# Designing a nanobody against methylglyoxal synthase

Target, methylglyoxal synthase: MRNIVLIAHDAKKTDIIDWARFNRSALASKELFATRSTGEEIIAGVGLRVNLLRHGPEGGDAQVGAMIAEGKVDLLIFFWDPLSLHPHDVDVKALLRLAVLHDVPTACNHRTADFLISSPLYRDGGLPGEAAM

Starting nanobody (both chains are numbered sequentially): EVQLVESGGGLVQPGGSLRLSCAASGRTFSIDKVGWFRQAPGQEREFVALIDLIDGSTDYSDSAKGRFTISRDNAKNTVYLQMNSLKPEDTGVYFCAAKALTPGYRYYWGQGTQVTVSS

The predicted pose of the binder on its target:
């Protein structure tokens, strides 16, 4: 089972939802996790099942960090706002440090997210060609 | 940029059919996916159908499967939504949306076309 976490700063929420809309077929077979408000919008507007975490300020970002540290995240989609001045937005450095430490494939923009979700390495659950070698 | 214009909406009786068209203009060669979404008053914009213009694959919502068909005509830069066996629940504004690959990923939305299914 492939676990995908979707998380975004407030200013990038529309962007991550649009991304999910245009990648619906690839996401439909995956276990999706999202912070509360983002996940609710994906459920309603995209028609995907999403496991809801808490709202980010209420501990949702800490839940994401814990999932990463426990090896439960196979792909992190994290659209953060480089222009954000809000102290309540998810700490970008803290989350990315954990993703790097635990070797979690991470996309912080639409183009990288499209590359990751469409990759045979991700879609097919491994390296089929490597096994045949 | 890319502009999208929907057409083909209208009033139809239950059980009837409509074909919606989404005509693209501008820098259209970079478009890799086109979808149809609909919105009833007071509701969220919901997914209806999507076509991948690179590999031709399609995806449909549960309510659209078996009744609606998304297709394309590359020569005309147009994507169609054939809607059969229409129900009053299909009433709403239908929007075409496109994703462009380069330069950078962009999402474009049309203005919408009204579909009304009533007797």
């Amino acid at each position: 089972m492939r676990n995908i976490v979707l998380i975004a700063h407030d200013a990038k929420k529309t962007d991550i939802i649009d991304w999910a809309r245009f990648n619906r077929s690839a996401l439909a077979s995956k276990e999706l996790f999202a912070t509360r408000s983002t996940g609710e919008e994906i459920i309603a507007g995209v028609g995907l099942r999403v496991n809801l975490l808490r709202h980010g300020p209420e501990g949702g970002d800490a839940q994401v960090g814990a999932m990463i540290a426990e090896g439960k995240v196979d792909l992190l989609i994290f659209f953060w706002d480089p222009l954000s001045l809000h102290p309540h937005d998810v700490d970008v450095k803290a989350l990315l440090r954990l993703a790097v430490l635990h070797d979690v494939p991470t996309a912080c923009n639409h183009r990288t997210a499209d590359f990751l979700i469409s990759s045979p390495l991700y879609r097919d659950g491994g390296l089929p060609g490597e096994a045949a070698m | 940029e890319v502009q999208l214009v929907e057409s083909g909406g209208g009033l139809v009786q239950p059980g009837g059919s409509l074909r919606l068209s989404c005509a693209a203009s501008g820098r259209t060669f970079s478009i890799d996916k086109v979808g149809w979404f609909r919105q009833a008053p007071g509701q969220e914009r919901e997914f209806v159908a999507l076509i991948d213009l690179i590999d031709g694959s399609t995806d449909y919502s549960d309510s659209a499967k078996g009744r609606f068909t998304i297709s394309r005509d590359n020569a005309k830069n147009t994507v169609y939504l054939q809607m059969n066996s229409l129900k009053p629940e299909d009433t709403g504004v239908y929007f075409c949306a496109a994703k462009a690959l380069t330069p950078g990923y962009r999402y474009y939305w049309g203005q919408g076309t009204q579909v009304t299914v009533s007797s």

All structures and binding outcomes here are computed predictions, with no measurements behind them.

## Trial 1: L50->V / L101->T / Y105->R

Computed binding drops sharply, and the starting design remains the parent sequence. The binder's L50 in CDR2 rests against target F22. In CDR3, Y105 lies against target H110, R111 and D114, while L101 only grazes R111. Valine shortens a hydrophobic contact, and arginine puts a positive charge near target R111. Either could hurt, but the variant has no reliable pose to inspect.

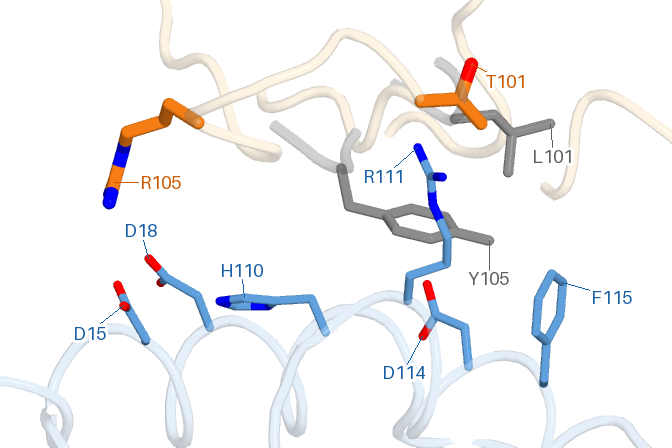
Binder changes Y105->R and L101->T near target H110, R111 and D114, with old side chains gray, new ones orange and target residues blue. The close-ups each come from a single predicted structure, whose polar contacts are dashed; the description keeps to bonds found in a majority of the models.

## Trial 2: D59->N / A97->Y / Y107->F

This variant comes out far behind in the prediction and cannot be placed with confidence. The binder's D59 in CDR2 forms a salt bridge with target R24, which neutral asparagine cannot keep. Its Y107 in CDR3 contacts target D18, F22 and H110 and hydrogen-bonds to H110; phenylalanine keeps the ring but lacks the hydroxyl. Tyrosine at binder position 97 may also crowd target F22.

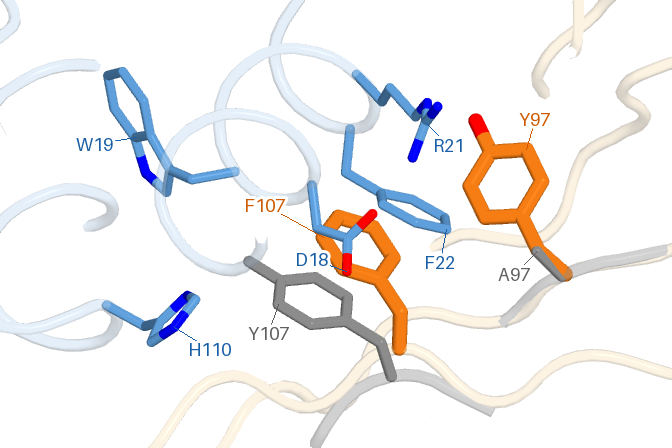
Binder changes Y107->F and A97->Y near target D18, F22 and H110.

## Trial 3: K33->I / A98->L / Y107->M

These changes are predicted to impair binding severely, leaving the pose uncertain. The binder's K33 in CDR1 lies along target F22 and hydrogen-bonds to its backbone and to N23. Isoleucine has no side-chain donor for such bonds. In CDR3, methionine removes the ring of Y107, and leucine adds bulk where A98 skims target F22.

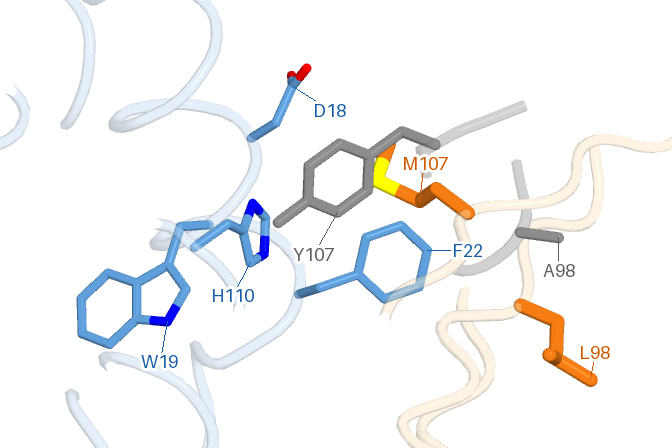
Binder changes Y107->M and A98->L beside target D18, F22 and H110.

## Trial 4: L50->H / D59->W / G104->Y

The combination is predicted to be strongly deleterious, and no dependable complex emerges. Histidine makes the binder's hydrophobic contact with target F22 more polar, while tryptophan replaces the charge partner of target R24 with a bulky neutral ring. Binder G104 in CDR3 has no stable contact to lose, though tyrosine could alter the loop's shape.

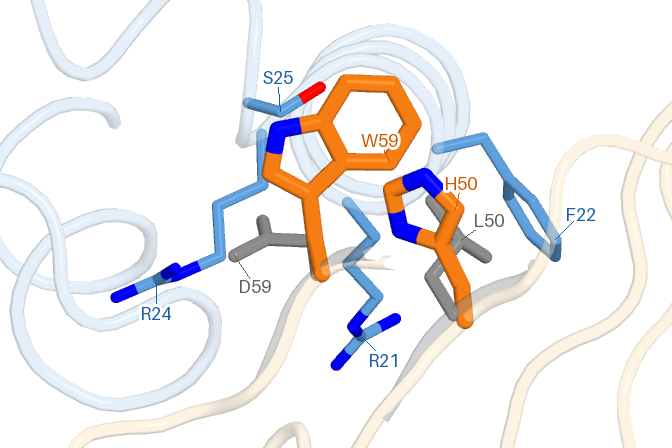
Binder changes D59->W and L50->H near target F22, R24 and S25.

## Trial 5: G104->A / Y105->M / Y107->N

Computed binding goes down steeply, with no settled pose. The binder loses both tyrosines that meet target H110. Flexible methionine and small, polar asparagine probably cannot cover the helical surface as those broad rings do. Binder position 104 makes no lasting contact in the parent sequence, so it is a less obvious suspect.

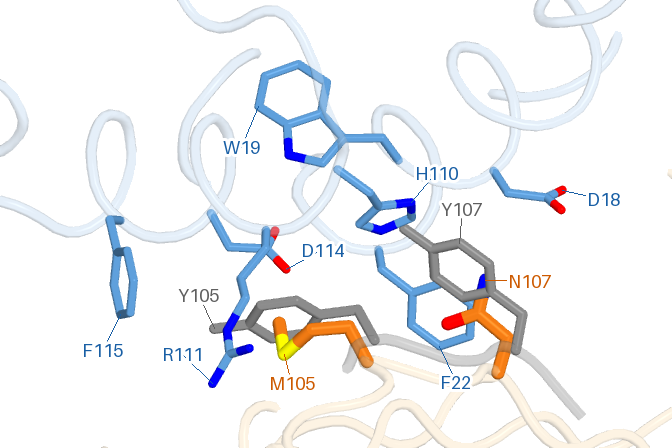
Binder changes Y107->N and Y105->M around target F22, H110, R111 and D114.

## Trial 6: K33->Q / I54->S / Y107->T

The prediction puts this variant far behind, with its placement unresolved. Glutamine can still donate hydrogen bonds, but it is shorter than the binder's K33 and uncharged. Threonine likely cannot span target D18, F22 and H110 as binder Y107 does. The binder's I54 in CDR2 has no consistent contact, so the interface says little about that change.

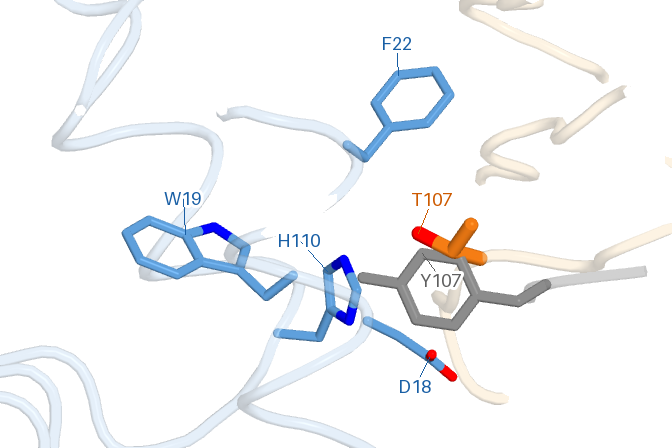
Binder change Y107->T beside target D18, F22 and H110.

## Trial 7: G35->E / A97->T / A98->P

A large loss of binding is predicted, without a trustworthy pose. The binder's G35 in CDR1 and A97 and A98 at the base of CDR3 all just brush target F22. Their small size may leave room for its ring. Glutamate brings charge and bulk there, threonine adds a branch, and proline could distort the backbone.

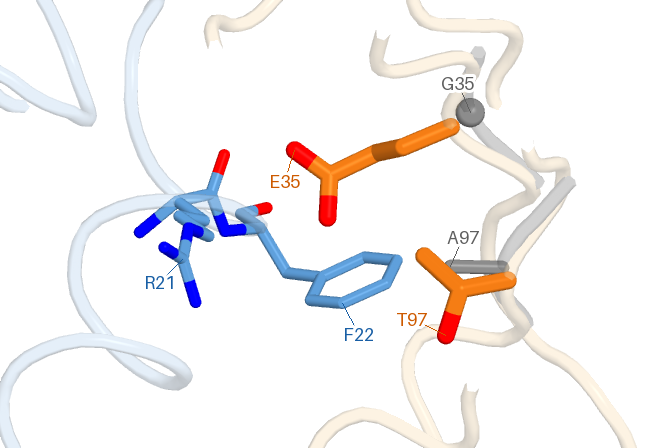
Binder changes G35->E and A97->T near target R21 and F22.

## Trial 8: K99->R / P103->A / G104->A

This CDR3 variant comes out ahead in the prediction and becomes the parent sequence. Like the lysine before it, binder R99 lies against target F22 and forms a salt bridge with D114. Arginine's flat, charged tip may suit a site between a ring and a carboxylate. Binder position 103 still grazes target R111, and 104 still has no stable contact. These similar contacts do not reveal which change helps.

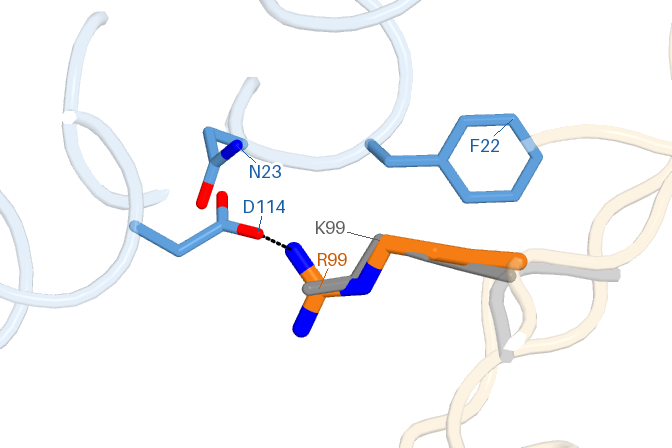
Binder change K99->R with target F22, N23 and D114.

## Trial 9: K33->E / R99->N / R106->A

Computed binding falls far below that of the new parent sequence, and the pose becomes unreliable. Glutamate at binder position 33 cannot donate a hydrogen bond to the backbone of target F22. Asparagine at 99 cannot keep the salt bridge with target D114. Both losses seem more serious than trimming binder R106, a CDR3 residue that only skims target H110.

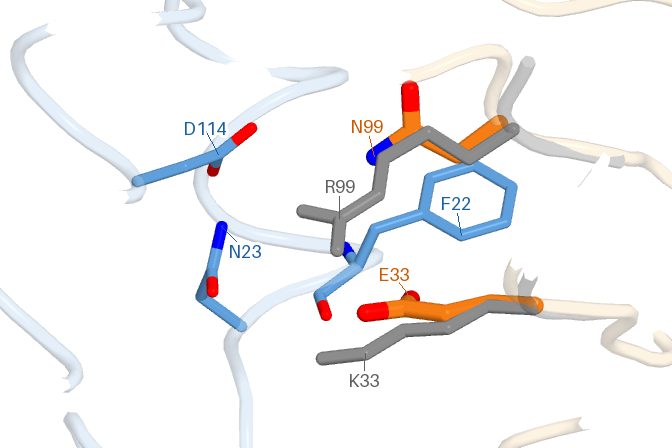
Binder changes K33->E and R99->N near target F22, N23 and D114.

## Trial 10: D59->T / A97->M / A103->Y

These changes are predicted to impair binding heavily, and no convincing complex forms in the model. Threonine removes the binder's charge pairing with target R24. Binder A97 now sits against target F22, so methionine may be too large there. Tyrosine at binder position 103 adds a ring where alanine hardly reaches target R111.

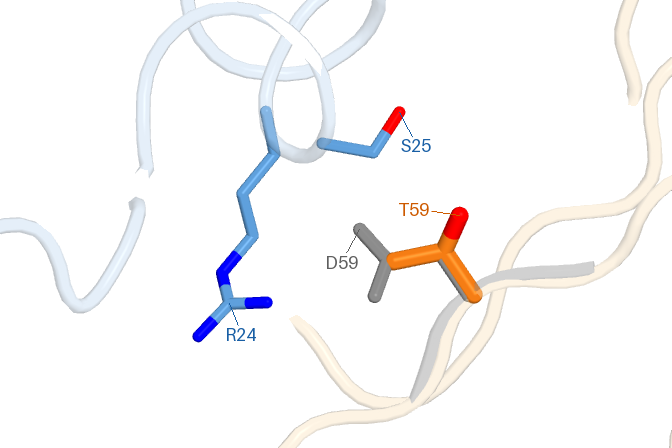
Binder change D59->T beside target R24 and S25.

## Trial 11: L50->M / R99->K / L101->F

The variant comes out behind in the prediction, though less drastically, and is not kept. Binder M50 still contacts target F22, and K99 retains both its F22 contact and the salt bridge to target D114. Binder position 101, previously without a stable contact, gains a backbone hydrogen bond to target R111. The contacts do not explain the decline, although it fits a possible preference for arginine at 99.

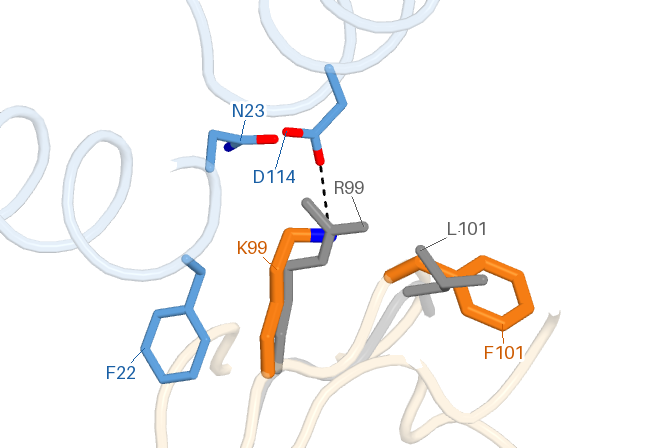
Binder changes R99->K and L101->F, with target F22, N23 and D114.

## Trial 12: L50->F / T102->W / Y107->L

Computed binding goes down sharply, leaving no credible pose. Phenylalanine at binder position 50 stays hydrophobic but may fit poorly against target F22. Leucine at 107 gives up the flat ring that meets target D18, F22 and H110. Tryptophan greatly enlarges binder T102, a CDR3 residue in marginal contact with target R111.

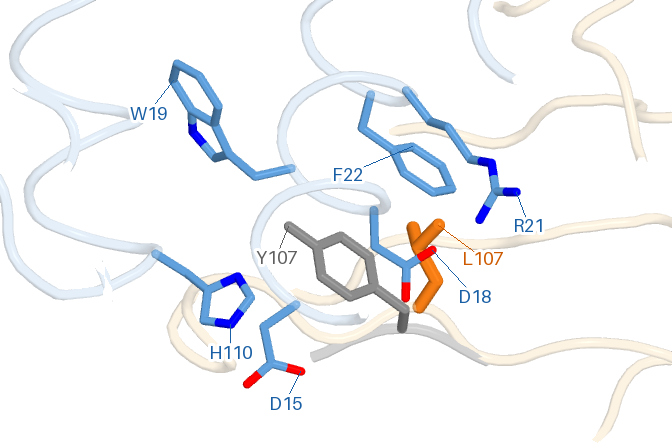
Binder change Y107->L near target D18, F22 and H110.

## Trial 13: K33->Q / R99->K / Y107->T

This set is predicted to be highly deleterious, and its pose is doubtful. All the changed binder residues contact target F22 in the parent sequence. Lysine at 99 supports a bound pose in the starting design and in trial 11, so suspicion falls mainly on the changes at 33 and 107, both shared with trial 6.

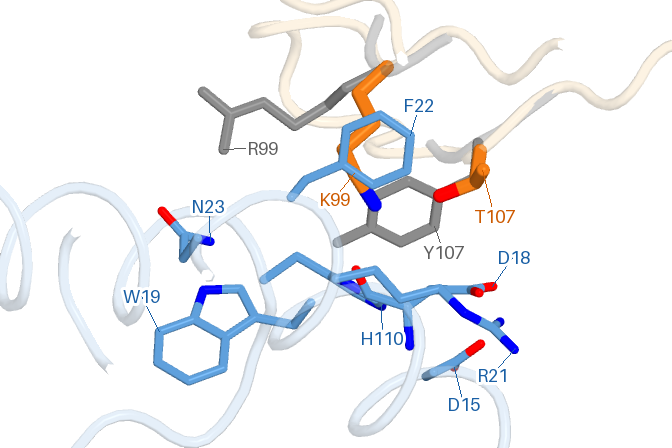
Binder changes Y107->T and R99->K around target D18, F22 and H110.

## Trial 14: L101->D / R106->I / Y107->E

Predicted binding is much weaker, with no clear placement on the target. Glutamate removes the binder's ring at 107 and brings a negative charge near target D18, where repulsion is plausible. Binder L101 and R106 make little direct contact, but their replacement also shifts CDR3 toward negative charge.

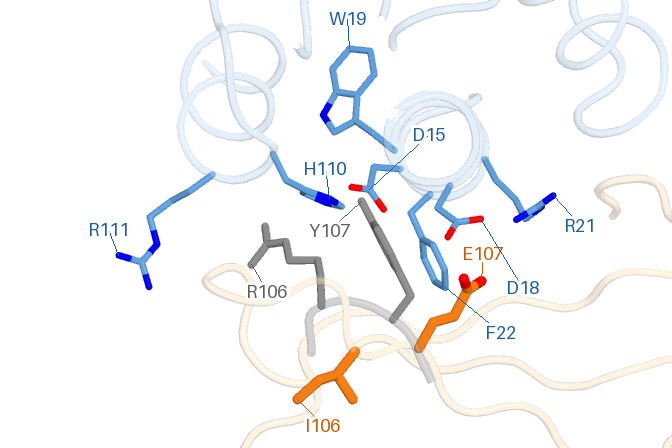
Binder changes Y107->E and R106->I near target D18, F22, H110 and R111.

## Trial 15: A97->T / L101->R / R106->F

The variant lands far behind in the prediction, and its binding mode is unresolved. Threonine at binder position 97 may crowd target F22, as suspected in trial 7. Arginine at 101 could be repelled by target R111, while phenylalanine at 106 replaces only a glancing contact with target H110. Keeping the binder's tyrosines and salt-bridging residues is evidently not enough.

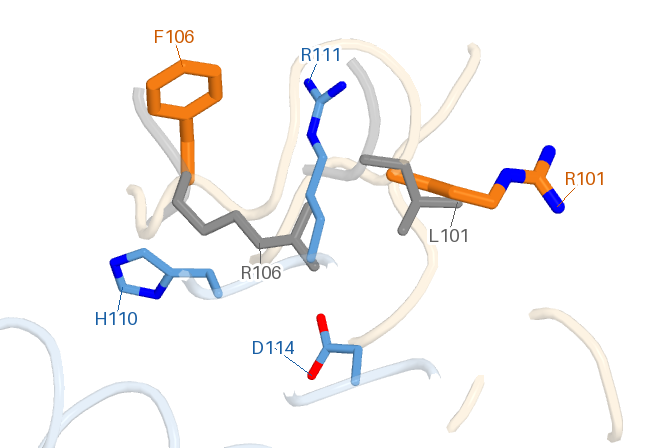
Binder changes L101->R and R106->F near target H110, R111 and D114.

## Trial 16: F29->S / D52->N / A103->P

These changes are predicted to improve binding and are carried into the parent sequence. Binder positions 29 in CDR1 and 52 in CDR2 have no stable target contact before or after. The restored P103 makes a backbone hydrogen bond to target R111, which alanine only grazed. Proline may help hold the loop in place, but the starting design has P103 without this bond, so the other changes may contribute.

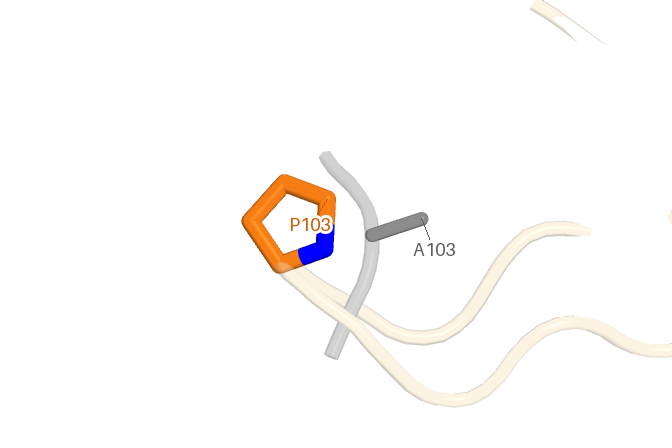
Binder change A103->P, with no target residue close enough to be drawn.

## Trial 17: D59->G / A98->G / Y107->F

Computed binding declines steeply, the pose is uncertain, and the parent sequence stays. Glycine at binder position 59 removes the side chain that pairs with target R24 and contacts S25. Glycine at 98 may loosen the base of CDR3 near target F22. Phenylalanine at 107 lacks the hydroxyl that probably supplies the hydrogen bond to target H110.

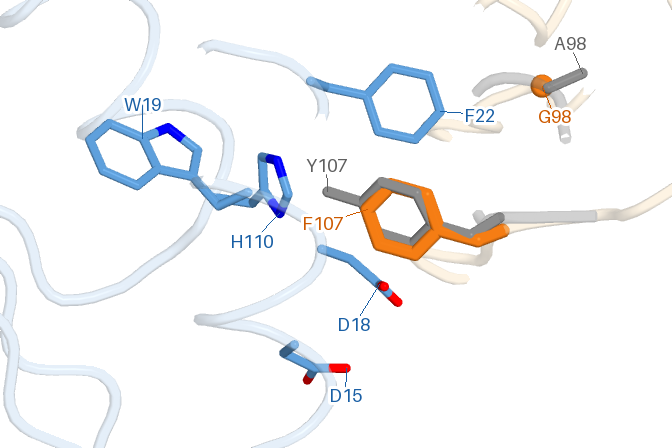
Binder changes Y107->F and A98->G beside target D18, F22 and H110.

## The resulting design

The best design comes from trial 16 and differs from the start by F29->S / D52->N / K99->R / G104->A. It comes out far ahead of the start in the prediction, with moderate confidence in its interface.

Final sequence: EVQLVESGGGLVQPGGSLRLSCAASGRTSSIDKVGWFRQAPGQEREFVALINLIDGSTDYSDSAKGRFTISRDNAKNTVYLQMNSLKPEDTGVYFCAARALTPAYRYYWGQGTQVTVSS

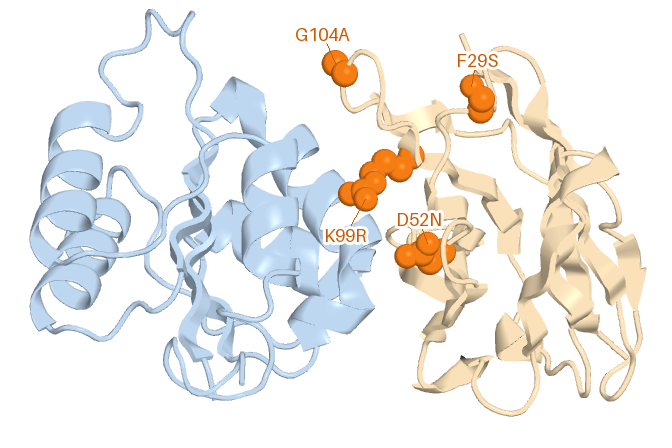
The whole final complex, with the target pale blue, the binder pale orange and side chains that differ from the start as orange spheres.

## What this target wants from a binder

The predictions favor a binder that surrounds target F22. Binder K33 lies against it and hydrogen-bonds to its backbone, L50 provides a hydrophobic contact, and R99 and Y107 meet it from CDR3. Nearby binder positions 35, 97 and 98 appear best left as glycine, alanine and alanine.

Charge pairing is also favored: an acid at binder position 59 for target R24, and a long basic side chain at 99, possibly best as arginine, for target D114. The binder's Y105 and Y107 combine broad rings with hydrogen bonds to target D114 and H110, respectively, while the backbone at 101 and 103 engages target R111. The binder's framework extends the interface, with F37 and W109 against target R21, F47 at R24, G45 and V46, and E44 at A44.

The predictions argue against removing those charges, replacing either tyrosine or K33, and crowding target F22. Because every trial combines changes, these preferences are inferred from patterns, and none is established for a single residue alone.